# Antibody Fv variants against a bacterial polymerase beta nucleotidyltransferase domain-containing protein

Target: MMTIDTASANDRFGLKPHTISAIQKVFARHPEIRQAVLYGSRAKGTYRPGSDIDLTLFGDALTYTRLDRIETEIDDLLLPYTVDLSLHAQIDNTDLLDHIQRVGQVFYQRDEFEAT

Starting Fv, with heavy (HC) and light (LC) chains each numbered sequentially: VH: QVQLTESGPGLVAPSQSLSITCTVSGFSLTSYSDHWVRQPPGKGLEWLVVILSDGTAKYNSALKSRLSISKDNSKSQVFLKMNSLQTDDTAMYYCARLDLMGYWGQGTTLTVSS VL: DIELTQSPATLSVTPGDSVSLSCRASQSNIFQFHWYQQKSHESPRLLIKYVNQLVSGIPSRFSGSGSGTDFTLSINSVETEDFGMYFCQQIYASARTFGGGTKLEIK

All structures and outcomes here are computed, not measured by experiment.

## 1. HC K58F + LC N29D

HC K58 hydrogen-bonds to the backbone of target A89, and LC N29 to that of target R102 and G104. Predicted binding after these mutations is greatly reduced, with no reliable pose. Both remove side-chain hydrogen-bond donors, so either could be responsible.

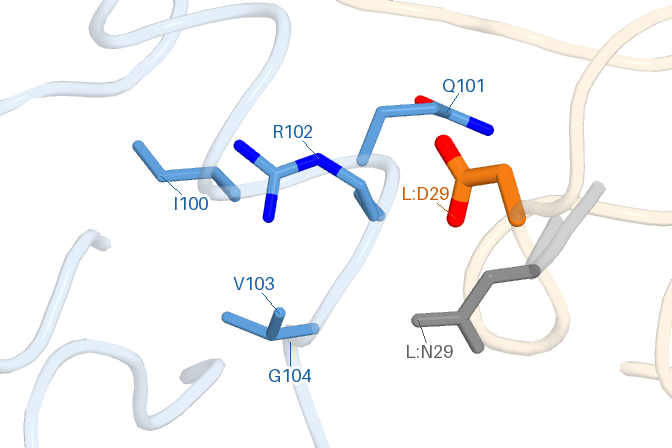
LC N29D laid onto the earlier pose beside target I100 to G104, with the old side chain gray, the new orange and the target blue. Dashes in these pictures mark polar contacts in a single prediction; the description keeps to bonds found in a majority of the models.

## 2. LC Q32E

LC Q32 hydrogen-bonds to target Q35 and rests against F58. The predicted outcome is a large gain of affinity, making this the current lead. The glutamate keeps the F58 contact and forms a salt bridge with target R34, probably the main benefit. LC F31 also reaches target I100 and G104, and LC S94 bonds to target D60.

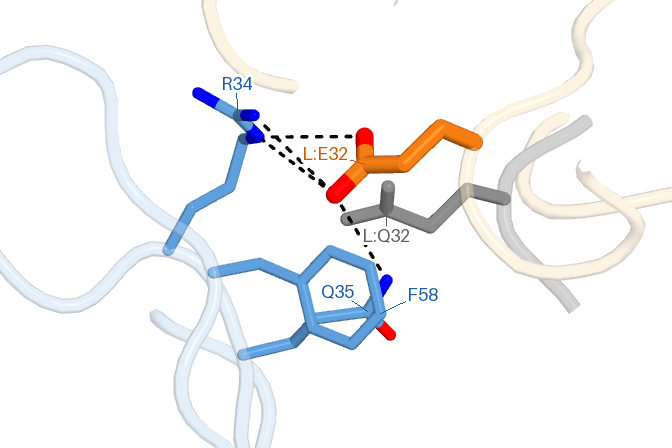
LC Q32E with target R34, Q35 and F58.

## 3. HC S33Y

In the current lead, HC S33 has no stable target contact. With tyrosine in place, the binder is predicted to outperform that lead and replaces it. The new residue lies against target D60 and A89 and hydrogen-bonds to the backbones of D60 and L62. HC Y32 and HC L52 gain contacts too, suggesting that the ring fills a gap and seats the heavy chain.

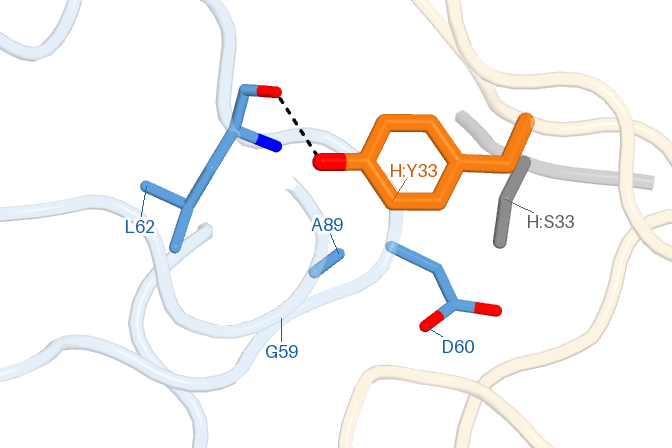
HC S33Y with target G59, D60, L62 and A89, the old binder laid onto the new pose.

## 4. LC A95Y

LC A95 makes no lasting contact with the target. Modelled engagement is comparable to the current lead, which stays. The tyrosine finds no partner either, and one new contact elsewhere may offset two lost hydrogen bonds.

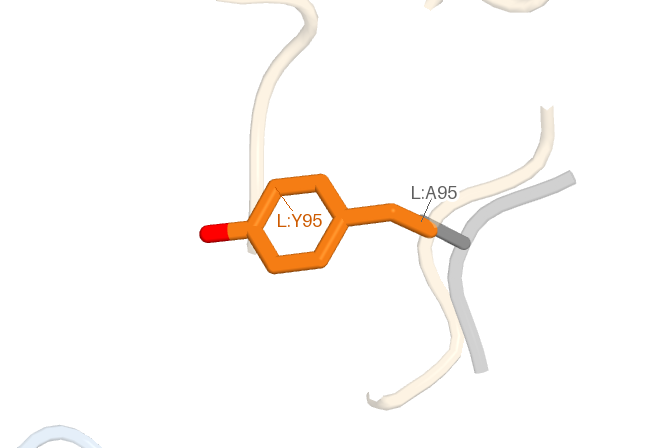
LC A95Y, with no target residue close enough to draw.

## 5. LC I30G

LC I30 has no consistent target contact. Predicted binding after the mutation falls sharply, and no dependable pose emerges. Contacts do not explain this, but glycine may loosen the loop that presents LC N29, LC F31 and LC E32.

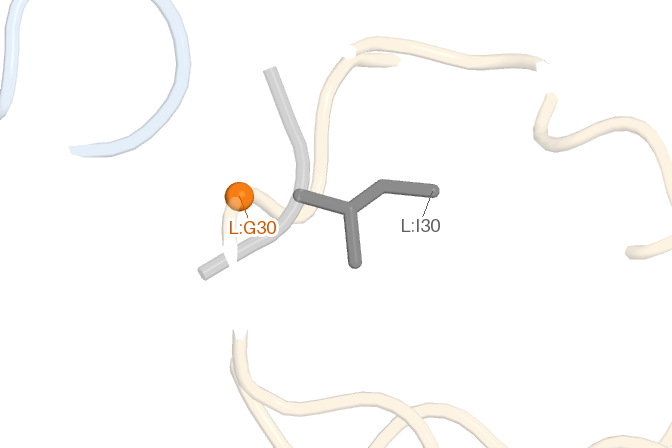
LC I30G, with no target residue within drawing range.

## 6. HC K58Y + LC I30G

HC K58 bonds to the backbones of target A89 and I91, while LC I30 has no regular partner. The prediction is a large loss of affinity. The pose moves, the new tyrosine only grazes target D60, and HC Y33 loses its backbone bonds. LC I30G is damaging alone, so the tyrosine's share is unclear.

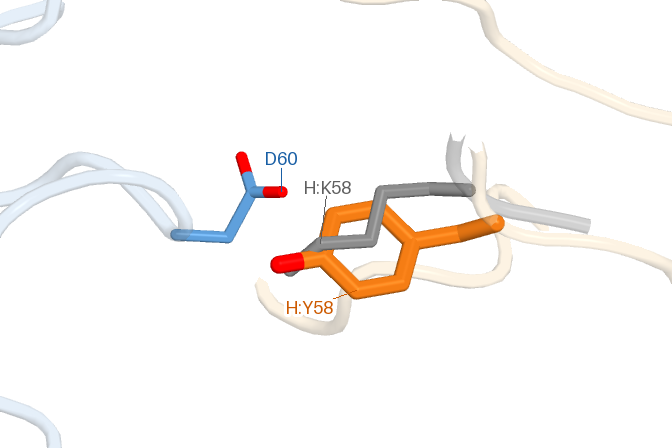
HC K58Y with target D60, the old binder laid onto the new pose.

## 7. HC T56R + LC S28N

HC T56 brushes target Q90, and the LC S28 backbone bonds to target Q101. This variant is predicted to underperform the current lead. The arginine bonds to Q90 and pairs with target D92, and the Q101 bond survives, but HC L52 loses Q90. The new polar contacts may not repay that lost packing, though neither mutation is isolated.

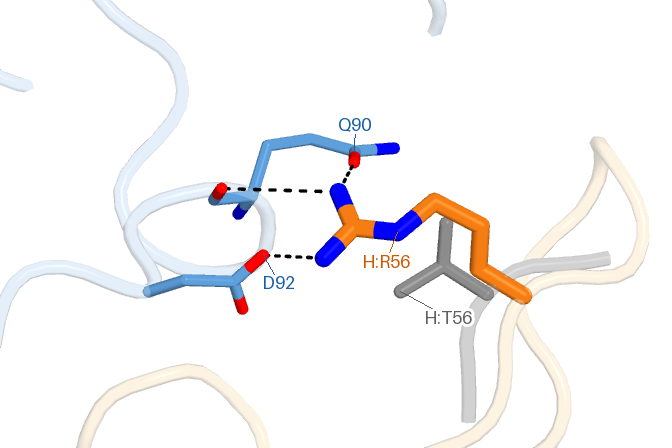
HC T56R with target Q90 and D92.

## 8. HC S53I + LC Y92Q

HC S53 skims target L62 and T63, while LC Y92 packs against and hydrogen-bonds to target H88, L97 and Q101. Modelled engagement drops far below the current lead. Neither new residue holds a contact, and the binder shifts. Losing the well-connected aromatic ring is a plausible cause, but the isoleucine may contribute.

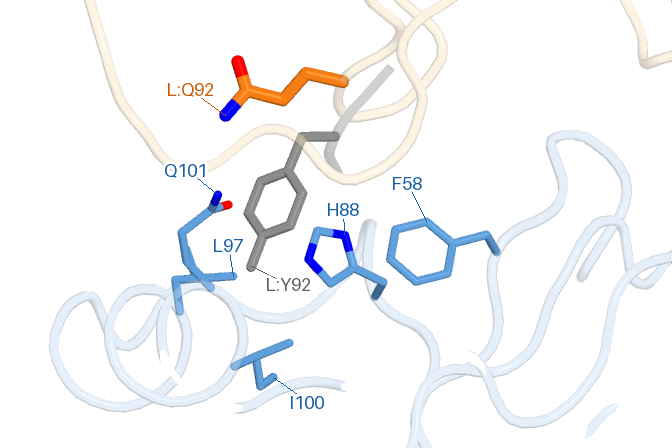
LC Y92Q with target F58, H88, L97, I100 and Q101.

## 9. HC Y33G

HC Y33 packs against target D60 and A89 and bonds to the D60 and L62 backbones. Predicted binding with glycine is much weaker. HC L52 leaves target A89 and Q90 for D60, and HC S53 bonds to the target's D60 and A61 backbones. This rearrangement apparently cannot replace the ring.

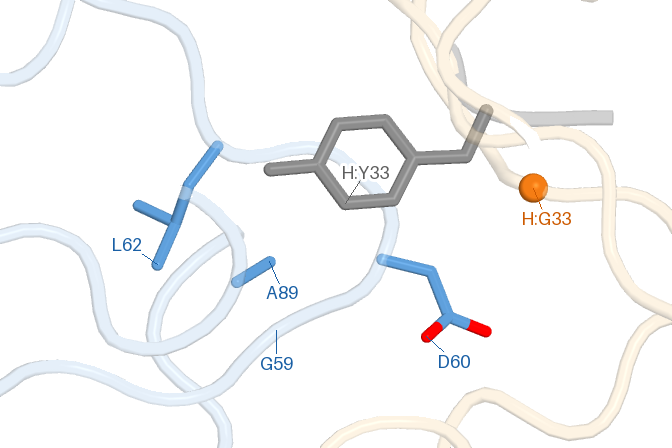
HC Y33G with target G59, D60, L62 and A89.

## 10. LC N29W + LC Q53H

LC N29 bonds to the backbones of target Q101, R102 and G104, and LC Q53 bonds to target Q109. A large loss of affinity is predicted, with no credible pose. Tryptophan may be too bulky for a site that suits a small amide, although the histidine's effect cannot be separated.

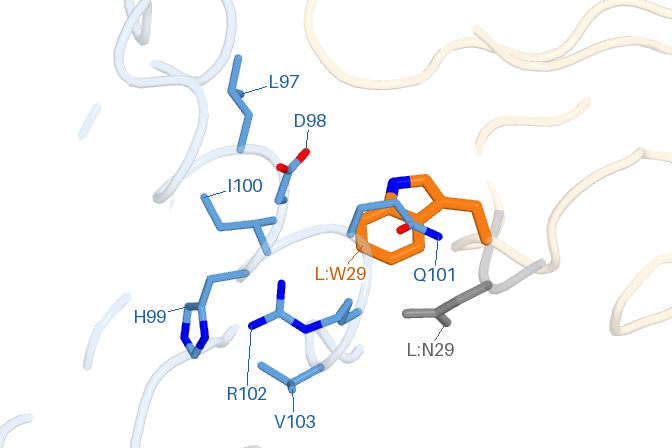
LC N29W laid onto the earlier pose beside target L97 to V103.

## 11. HC S53D + LC K49Q

HC S53 lightly touches target L62 and T63, and framework residue LC K49 grazes target E112. The variant is predicted to outperform the current lead, and both mutations carry forward. The aspartate packs against T63, the glutamine brushes target F113, and HC Y33 adds packing with L62, while LC N29 loses its G104 bond. A closer fit around L62 and T63 may explain the gain, but the credit belongs to the pair.

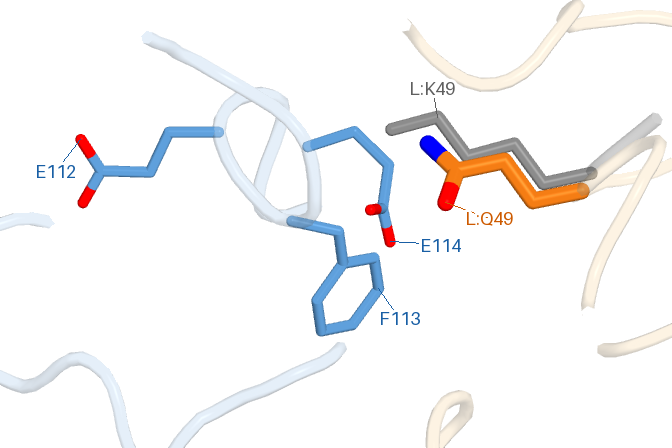
LC K49Q with target E112, F113 and E114.

## 12. HC Y33S + HC D53K

HC Y33 contacts target D60, L62 and A89, and HC D53 rests on target T63. Modelled engagement falls far short of the current lead. In a shifted pose the serine holds nothing, while the lysine pairs with the target's E32 and touches A61. That salt bridge seems a poor trade for the tyrosine's contacts.

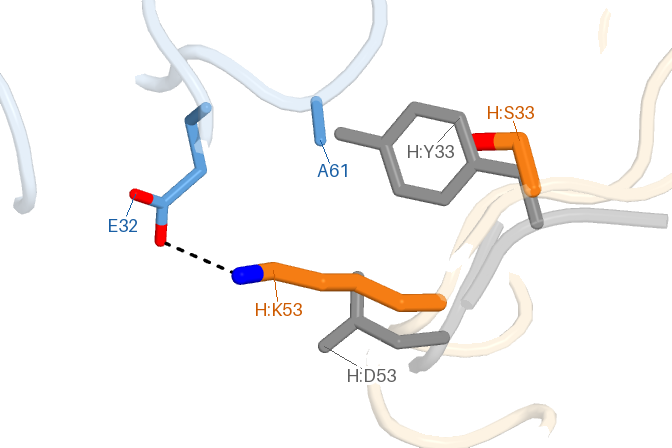
HC D53K + HC Y33S with target E32 and A61, the old binder laid onto the new pose.

## 13. HC Y33G

HC Y33, lying against target D60, L62 and A89, now becomes glycine with HC D53 present. Predicted binding is reduced. The binder moves, HC H35 loses target D60, and HC D53 forms a salt bridge with target R66. That pairing may soften the loss, which is smaller than in variant 9.

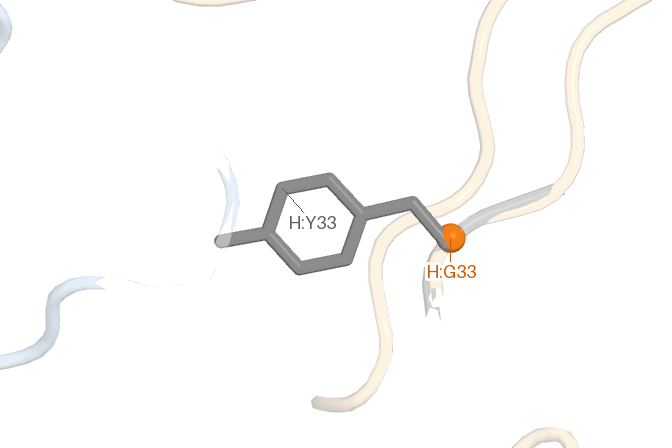
HC Y33G with no target residue near enough to draw, the old binder laid onto the new pose.

## 14. HC Y33G + HC D53S

These mutations replace the tyrosine on target D60, L62 and A89 and the aspartate on target T63. The predicted loss of affinity is large. The serine bonds to the D60 and A61 backbones, as in variant 9. Comparison with variant 13 suggests that aspartate is the better residue here, at least without the ring.

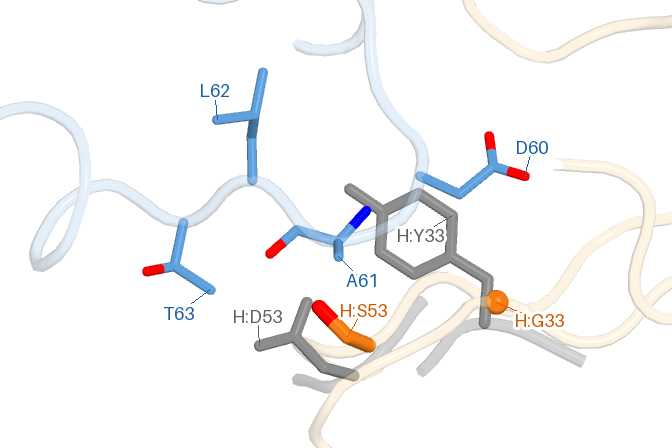
HC D53S + HC Y33G with target D60 to T63, the old binder laid onto the new pose.

## 15. LC Q27F + LC S56N

LC Q27 and LC S56 make only glancing contact with target Q101 and E114, respectively. The variant is predicted to roughly match the current lead, which is kept. The phenylalanine packs against Q101, the asparagine skims target E112 and F113, and LC N29 regains its G104 bond. Both mutated sites are probably too peripheral to matter much.

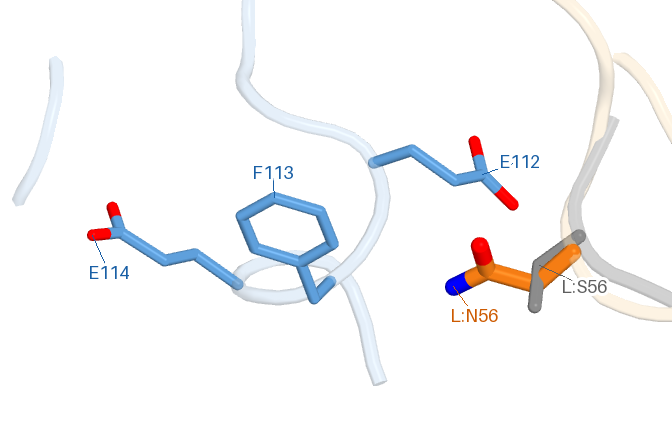
LC S56N with target E112, F113 and E114.

## 16. LC Y92E

LC Y92 lies against target H88, L97 and Q101 and bonds to the backbones of the last two. Modelled engagement is lower than in the current lead. Glutamate barely reaches H88, and the loss comes even though HC D99 no longer sits close to the like-charged target D60. As with glutamine, the missing ring and hydroxyl are the likely cause.

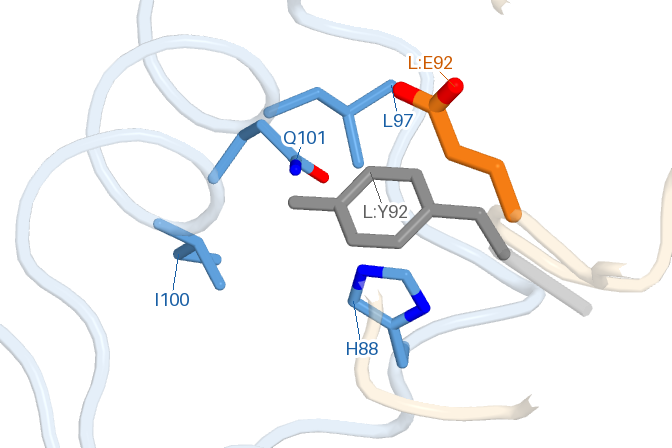
LC Y92E with target H88, L97, I100 and Q101.

## 17. LC F31I + LC E32F

LC F31 sits against target V37, F58, I100 and G104, while LC E32 pairs with target R34. Predicted binding is greatly reduced, and no trustworthy pose is found. The pair removes an aromatic ring from a hydrophobic patch and a salt bridge, and either loss may be decisive.

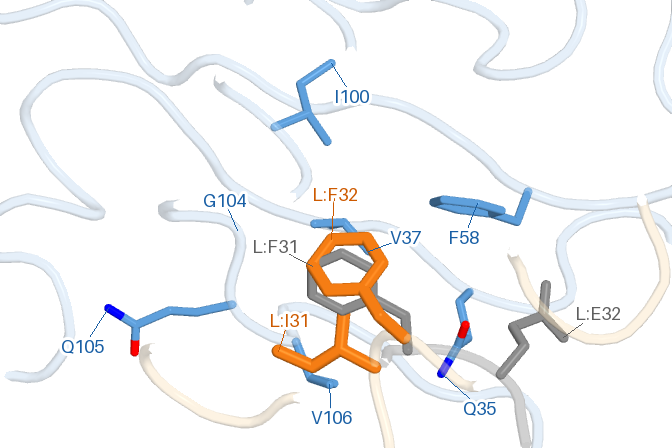
LC F31I + LC E32F with target Q35, V37, F58, I100, G104, Q105 and V106.

## What this target wants

The best design is variant 11, carrying LC Q32E + HC S33Y + HC S53D + LC K49Q. It has a confidently modelled interface and is predicted to bind far better than the start.

Final sequence: VH: QVQLTESGPGLVAPSQSLSITCTVSGFSLTSYYDHWVRQPPGKGLEWLVVILDDGTAKYNSALKSRLSISKDNSKSQVFLKMNSLQTDDTAMYYCARLDLMGYWGQGTTLTVSS VL: DIELTQSPATLSVTPGDSVSLSCRASQSNIFEFHWYQQKSHESPRLLIQYVNQLVSGIPSRFSGSGSGTDFTLSINSVETEDFGMYFCQQIYASARTFGGGTKLEIK

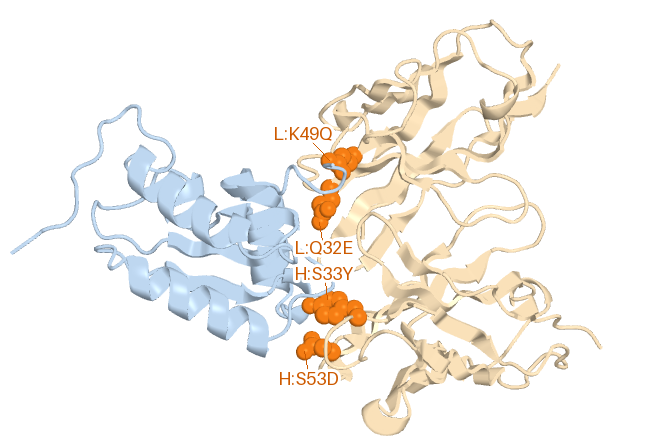
The final complex, with the target pale blue, the binder pale orange and side chains that differ from the start as orange spheres.

The predictions favor tyrosine at HC 33, against target D60, L62 and A89, and at LC 92, against target H88, L97 and Q101. They favor glutamate at LC 32 to meet target R34 and, less certainly, aspartate at HC 53 beside target T63. Target D60 is held by the donors HC H35, LC S94 and LC R96, while HC D99 pairs with target R34 and R110.

LC F31 on the hydrophobic patch around target F58 also looks worth keeping, as do the backbone-binding donors LC N29 and HC K58, though these are only changed alongside other mutations. The predictions argue against small residues at HC 33, glutamate or glutamine at LC 92, and glycine at LC 30, even though that position has no steady contact. Extra aromatic bulk at LC 27 or LC 95 shows no predicted benefit, and new salt bridges at the expense of existing packing do not appear to pay.